The target is a DUF5615 domain-containing protein from Clostridia, possibly represented here by a single domain. The binder is a 116-residue nanobody, numbered sequentially along its chain.

Target sequence: MNFVADESVDRDIVIAIRSSGHMVTYVAEMEPGITDEVVLNLANKLQAVLITSDKDFGEIVFRQGRVAAGVVLVRLMALSQETKARLVAGELNKHLDELRGAFSVITRNRLRIRKMR

Starting nanobody: EVQLVESGGGQVETGGSLRLSCQASGSISGILLFAWFRQRPGKEREFVATITPKTDSATYGSSVKGRFTISRDNAKSTVYLQMNSLKPEDTAVYYCYAVRGLSDSWGQGTQVTVSS

The site on the target spans a strand (Met23 to Tyr26), Glu29, the following loop (Met30 to Thr35) and a helix bearing Val38, Leu42, Lys45 and Leu46. All structures and effects on binding are computational predictions, not measurements. Each step mutates the baseline, the best design up to that point.

## Step 1: position 101

Mutating CDR3 glycine 101 to arginine ranks lower, so the starting design remains the baseline. The glycine only grazes target Val38 and Asn41, whereas the arginine hydrogen-bonds to the backbone of target Pro32 and Gly33. However, the pose shifts and binder Leu33 and Phe47 lose hydrophobic contacts, which may outweigh the new bonds.

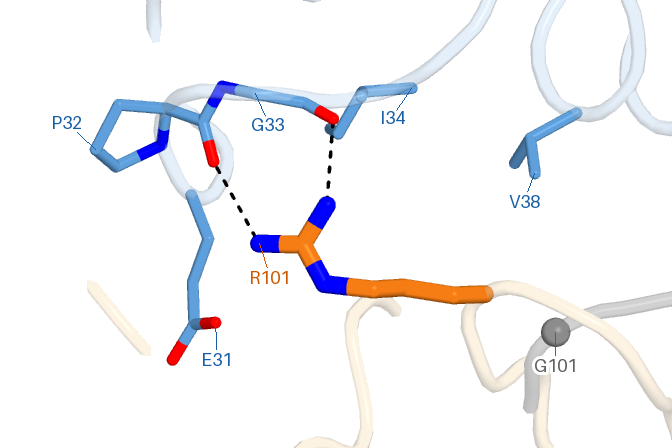
Glycine 101 to arginine near target Pro32, Gly33 and Val38, with the old side chain gray, the new one orange and target residues blue. Throughout, dashed lines are the polar contacts of just the one model drawn; the description keeps to bonds found in a majority of the models.

## Step 2: position 52

Changing CDR2 threonine 52 to valine leaves the ranking about level and is not kept. Threonine rests against target Glu29 and Met30, and the similarly sized valine against Met30 alone. The hydroxyl appears dispensable.

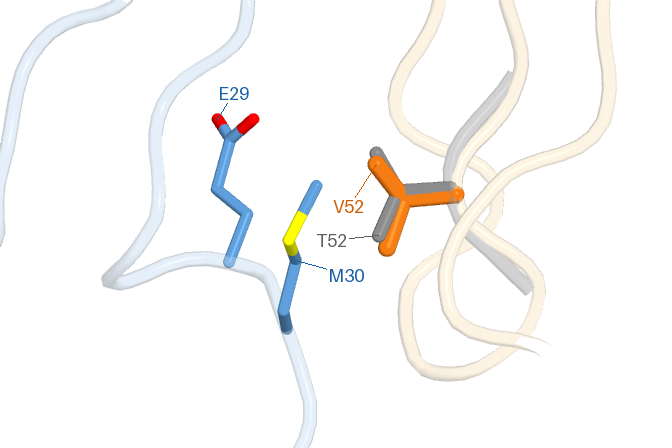
Threonine 52 to valine beside target Glu29 and Met30.

## Step 3: positions 32 and 50

Together, CDR1 leucine 32 to valine and CDR2 threonine 50 to alanine rank far lower and are discarded. In the baseline, Leu32 meets target Ile34, and Thr50 brushes target Met23 and Thr25. Both replacements are smaller and might leave gaps, but the variant cannot be placed reliably, and neither mutation can be singled out.

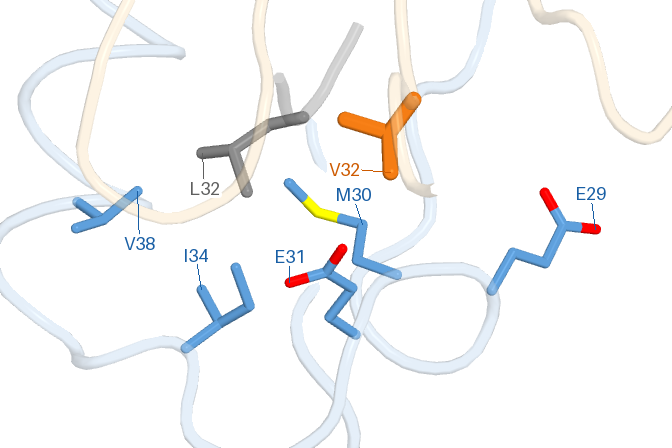
Leucine 32 to valine near target Met30, Ile34 and Val38.

## Step 4: positions 32 and 52

Leucine 32 to isoleucine with threonine 52 to isoleucine ranks higher, and the pair enters the baseline. Binder Ile32 keeps the contact with target Ile34 and adds Met30, while binder Ile52 retains target Glu29 and Met30. Closer hydrophobic packing around the methionine is a plausible cause, though the credit cannot be divided.

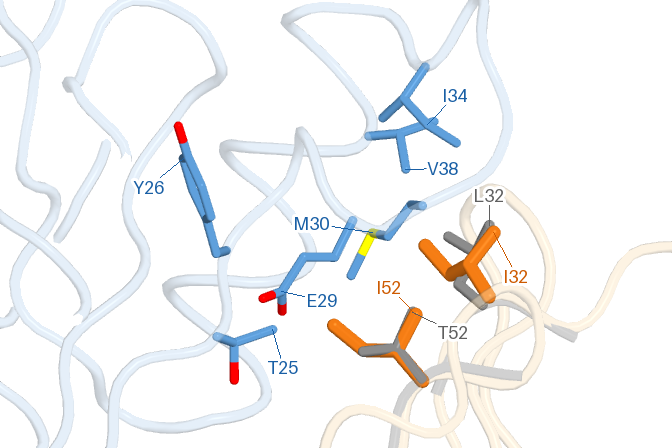
Leucine 32 to isoleucine and threonine 52 to isoleucine around target Glu29, Met30 and Ile34.

## Step 5: position 55

With CDR2 threonine 55 to isoleucine, the design ranks far lower, and threonine stays. Isoleucine still lies against target Glu29 but loses threonine's hydrogen bond to that residue's backbone. Binder Leu33, Phe47 and Lys54 also shed contacts, although Lys54 gains a bond to the backbone of target Met30. A larger, nonpolar group may sit poorly beside the glutamate.

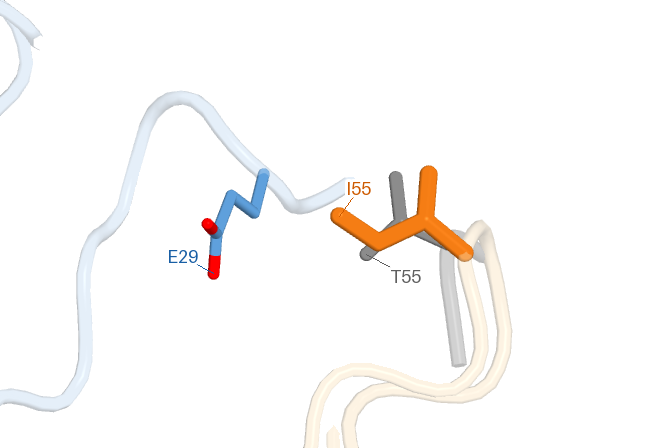
Threonine 55 to isoleucine beside target Glu29.

## Step 6: positions 59 and 97

The combination of CDR2 threonine 59 to leucine and CDR3 tyrosine 97 to glutamate ranks far lower and is dropped. Binder Thr59 had contacted target Met23 and hydrogen-bonded to the Val24 backbone, while Tyr97 lightly touched target Lys45 and Leu46. Leucine has no hydroxyl to offer, and glutamate brings charge near Leu46, but without a dependable pose the cause is unresolved.

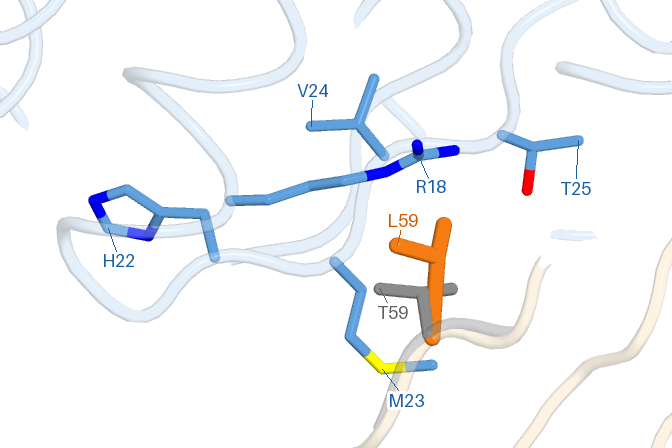
Threonine 59 to leucine, laid onto the earlier design's pose, near target Met23, Val24 and Thr25.

## Step 7: position 32

Isoleucine 32 to histidine ranks higher and becomes the baseline, alongside Ile52. Histidine preserves the contacts with target Met30 and Ile34, extends to Glu31 and Gly33, and hydrogen-bonds to the Glu31 backbone. Its polar ring seems suited to a loop offering both hydrophobic side chains and exposed backbone.

Elsewhere, binder Leu33 trades target Leu46 for Met30 and Leu42, and binder Phe37 reaches target Lys45. Binder Thr55 loses its bond to the target Glu29 backbone, so that bond alone probably does not explain step 5.

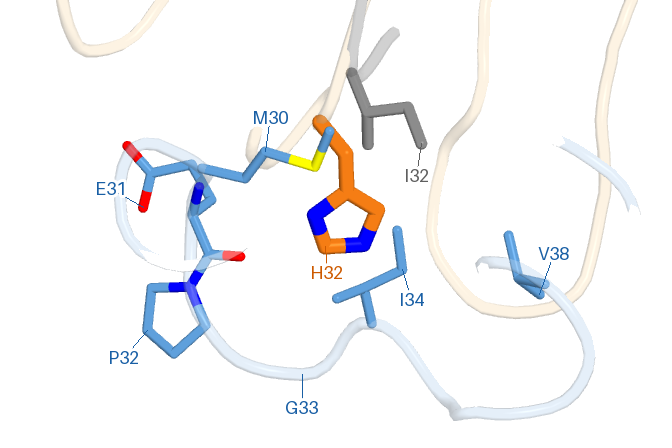
Isoleucine 32 to histidine against the target loop from Met30 to Ile34.

## Step 8: positions 32 and 50

Pairing histidine 32 to phenylalanine with threonine 50 to leucine ranks far lower, and neither is retained. Phenylalanine covers much the same loop and reaches target Val38, but cannot hydrogen-bond to the Glu31 backbone. Leucine contacts target Leu46, as Thr50 now does in the baseline. The missing bond, the added bulk at position 50, or both could be responsible.

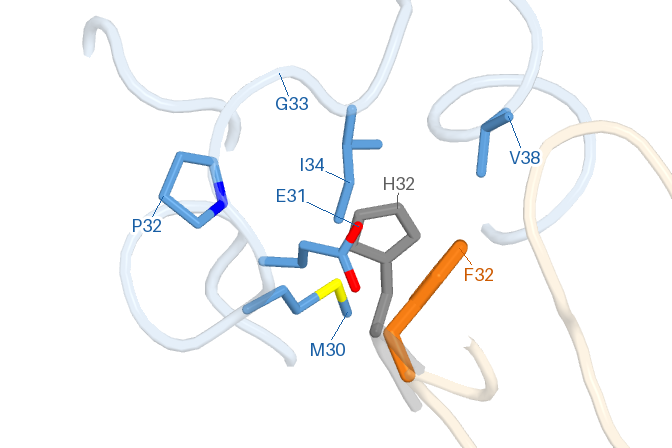
Histidine 32 to phenylalanine near target Met30, Glu31, Ile34 and Val38.

## Step 9: position 99

CDR3 valine 99 to leucine ranks about the same, leaving the baseline unchanged. The longer side chain settles against target Val38 and Leu42, which valine only skims. Binder Leu102 meanwhile loses target Thr35, perhaps offsetting the gain.

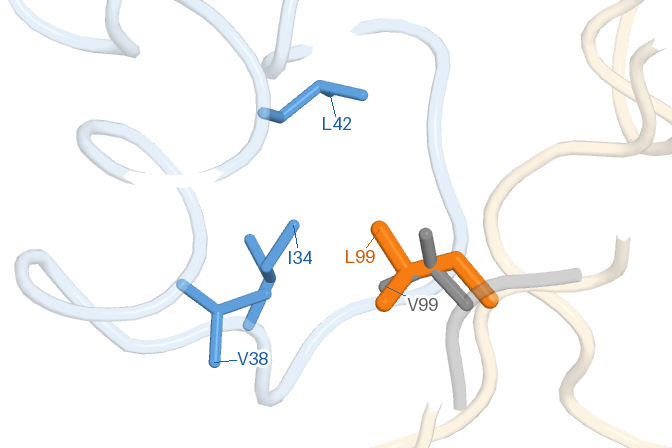
Valine 99 to leucine near target Val38 and Leu42.

## Step 10: position 33

Changing CDR1 leucine 33 to tyrosine ranks far lower, so leucine is kept. It sits against target Met30 and Leu42, a hydrophobic patch where a large ring tipped with a hydroxyl may not fit. The variant's placement is too uncertain to confirm this.

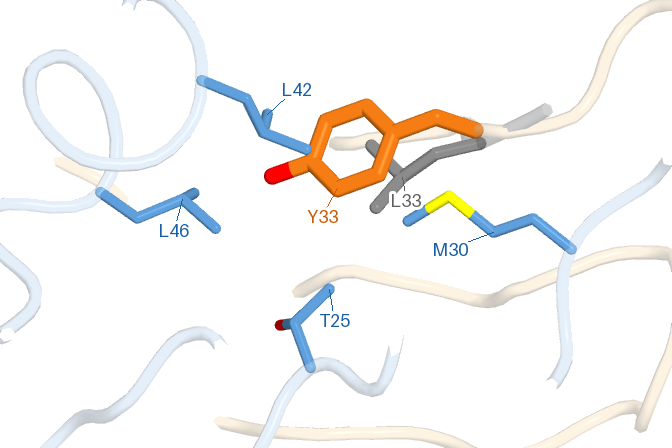
Leucine 33 to tyrosine, laid onto the earlier design's pose, near target Met30, Leu42 and Leu46.

## Step 11: positions 54 and 55

In CDR2, lysine 54 to tyrosine plus threonine 55 to lysine ranks lower and is set aside. Tyrosine lies along target Met30 to Pro32, removing a positive charge from beside Glu29 and Glu31. The new lysine still touches target Glu29 but approaches the like-charged Arg11. The pose also moves, and binder His32 exchanges its bond to the target Glu31 backbone for one to the side chain. Either mutation could be at fault.

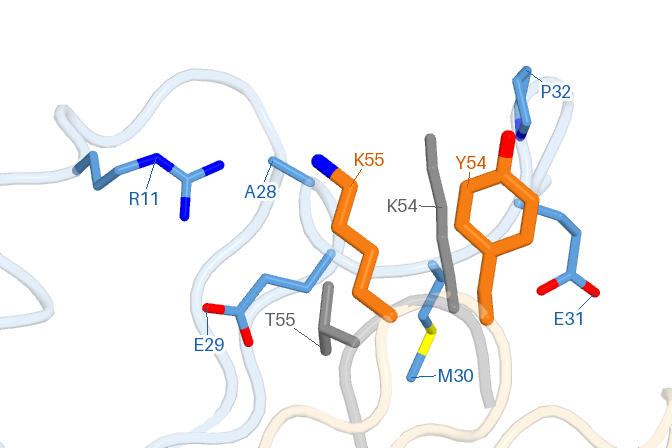
Lysine 54 to tyrosine and threonine 55 to lysine near target Arg11, Glu29 and Glu31.

## Step 12: positions 97 and 102

A far lower ranking follows tyrosine 97 to threonine with leucine 102 to isoleucine, both in CDR3, and the baseline stands. Threonine keeps tyrosine's contact with target Lys45 and adds a hydrogen bond, while position 102 moves from target Thr35 to Glu37 and Val38. The cost may lie in CDR1, where binder His32 loses its hold on target Met30 and Glu31, including the backbone bond.

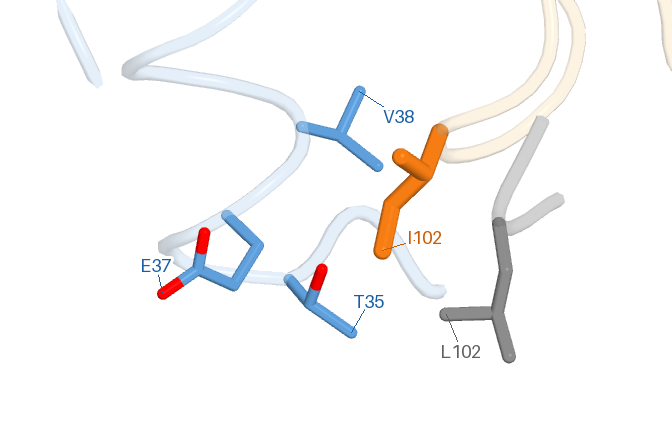
Leucine 102 to isoleucine near target Thr35, Glu37 and Val38.

## Step 13: positions 101 and 104

Glycine 101 to tyrosine with aspartate 104 to serine, again in CDR3, ranks lower and is not adopted. Position 101, previously just skirting target Val38, now hydrogen-bonds to Thr35 through its own backbone. Serine gives up the aspartate's salt bridge to target Lys45 and finds no stable partner. That loss may matter, although replacing the glycine alone also ranks lower in step 1.

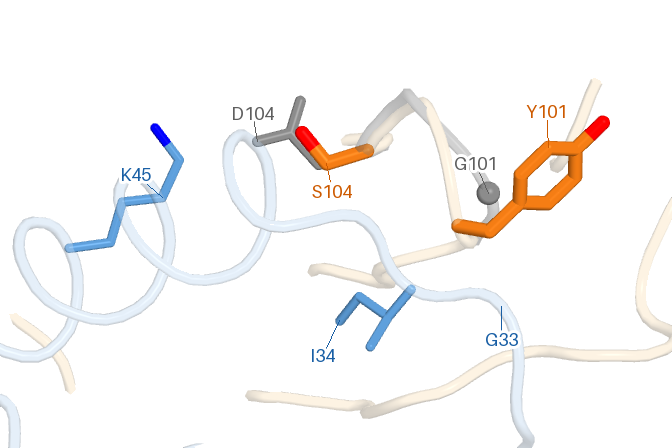
Glycine 101 to tyrosine and aspartate 104 to serine, with target Gly33, Ile34 and Lys45.

## Step 14: position 52

Isoleucine 52 to phenylalanine ranks far lower and is rejected. Isoleucine nestles against target Glu29 and Met30, whereas the variant yields no trustworthy pose. Since threonine, valine and isoleucine are all accommodated, the ring is probably too large.

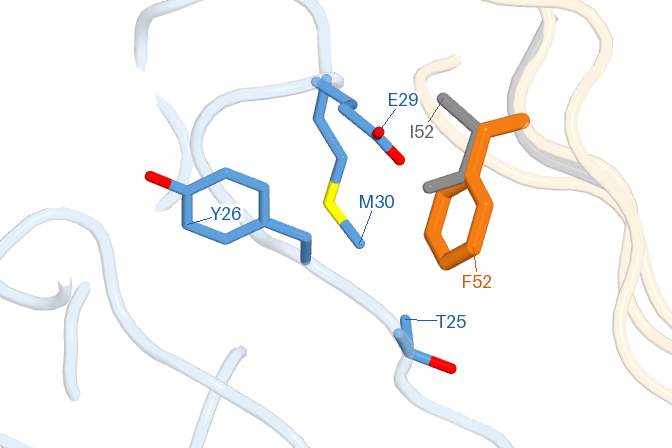
Isoleucine 52 to phenylalanine, laid onto the earlier design's pose, near target Tyr26, Glu29 and Met30.

## Step 15: position 50

On its own, threonine 50 to isoleucine ranks far lower, so threonine remains. Both residues touch target Leu46, and the contacts do not explain the drop. With the paired mutations of steps 3 and 8, the result suggests that threonine's size or hydroxyl matters here.

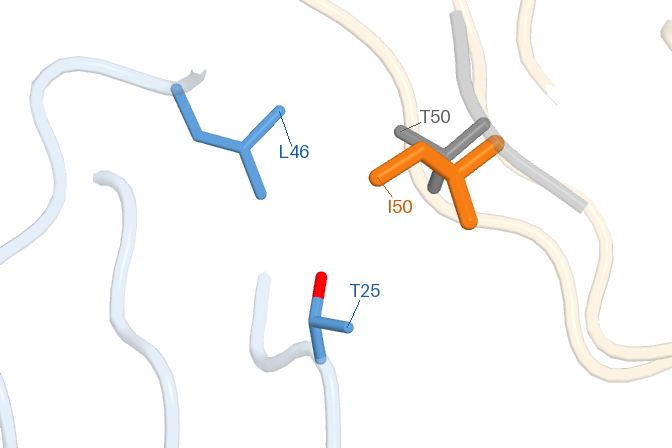
Threonine 50 to isoleucine near target Thr25 and Leu46.

## Step 16: position 54

Lysine 54 to arginine makes no real difference to the ranking and is not carried forward. Arginine maintains the contacts with target Glu29 and Glu31 and adds a hydrogen bond to the Met30 backbone. Either positive side chain appears to suit these acidic neighbors.

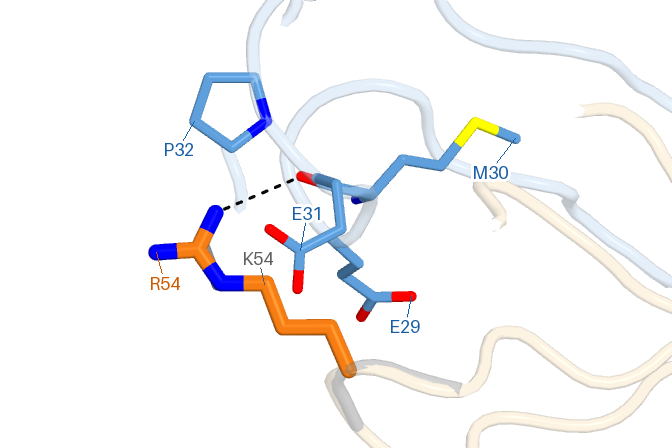
Lysine 54 to arginine near target Glu29, Met30 and Glu31.

## The resulting design

The best design comes from step 7 and differs from the start by leucine 32 to histidine and threonine 52 to isoleucine. It ranks far higher than the starting nanobody, and its interface is predicted with confidence.

Final sequence: EVQLVESGGGQVETGGSLRLSCQASGSISGIHLFAWFRQRPGKEREFVATIIPKTDSATYGSSVKGRFTISRDNAKSTVYLQMNSLKPEDTAVYYCYAVRGLSDSWGQGTQVTVSS

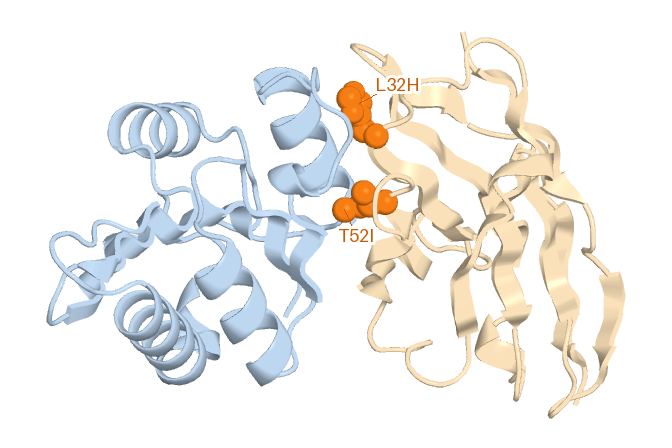
The final complex, with the target pale blue, the binder pale orange and the side chains that differ from the start as orange spheres.

## What the target wants

The predictions favor a binder that surrounds target Met30 with moderately sized side chains. At binder position 32, histidine both covers the loop and hydrogen-bonds to its backbone. Position 33 suits leucine, spanning target Met30 and Leu42, and position 52 suits a compact branched residue such as isoleucine.

Around target Glu29 and Glu31, the favored arrangement is lysine or arginine at binder position 54 and threonine at 55, with binder Ser57 hydrogen-bonding to target Glu29 and Arg18. Binder Thr59 and Lys65 meet target Met23. On the helix, target Leu46 is covered by binder Phe47 and Thr50, and target Lys45 by binder Phe37, Tyr97 and Trp106, with a salt bridge from Asp104. Several of these residues are never varied alone, so their individual importance is uncertain.

The predictions disfavor large aromatic rings at binder positions 33 and 52, isoleucine at 50 or 55, and a bulky replacement for Gly101. An extra hydrogen bond or hydrophobic contact is not enough to improve predicted binding, particularly when it comes at the expense of the contacts around the target's Met30 loop.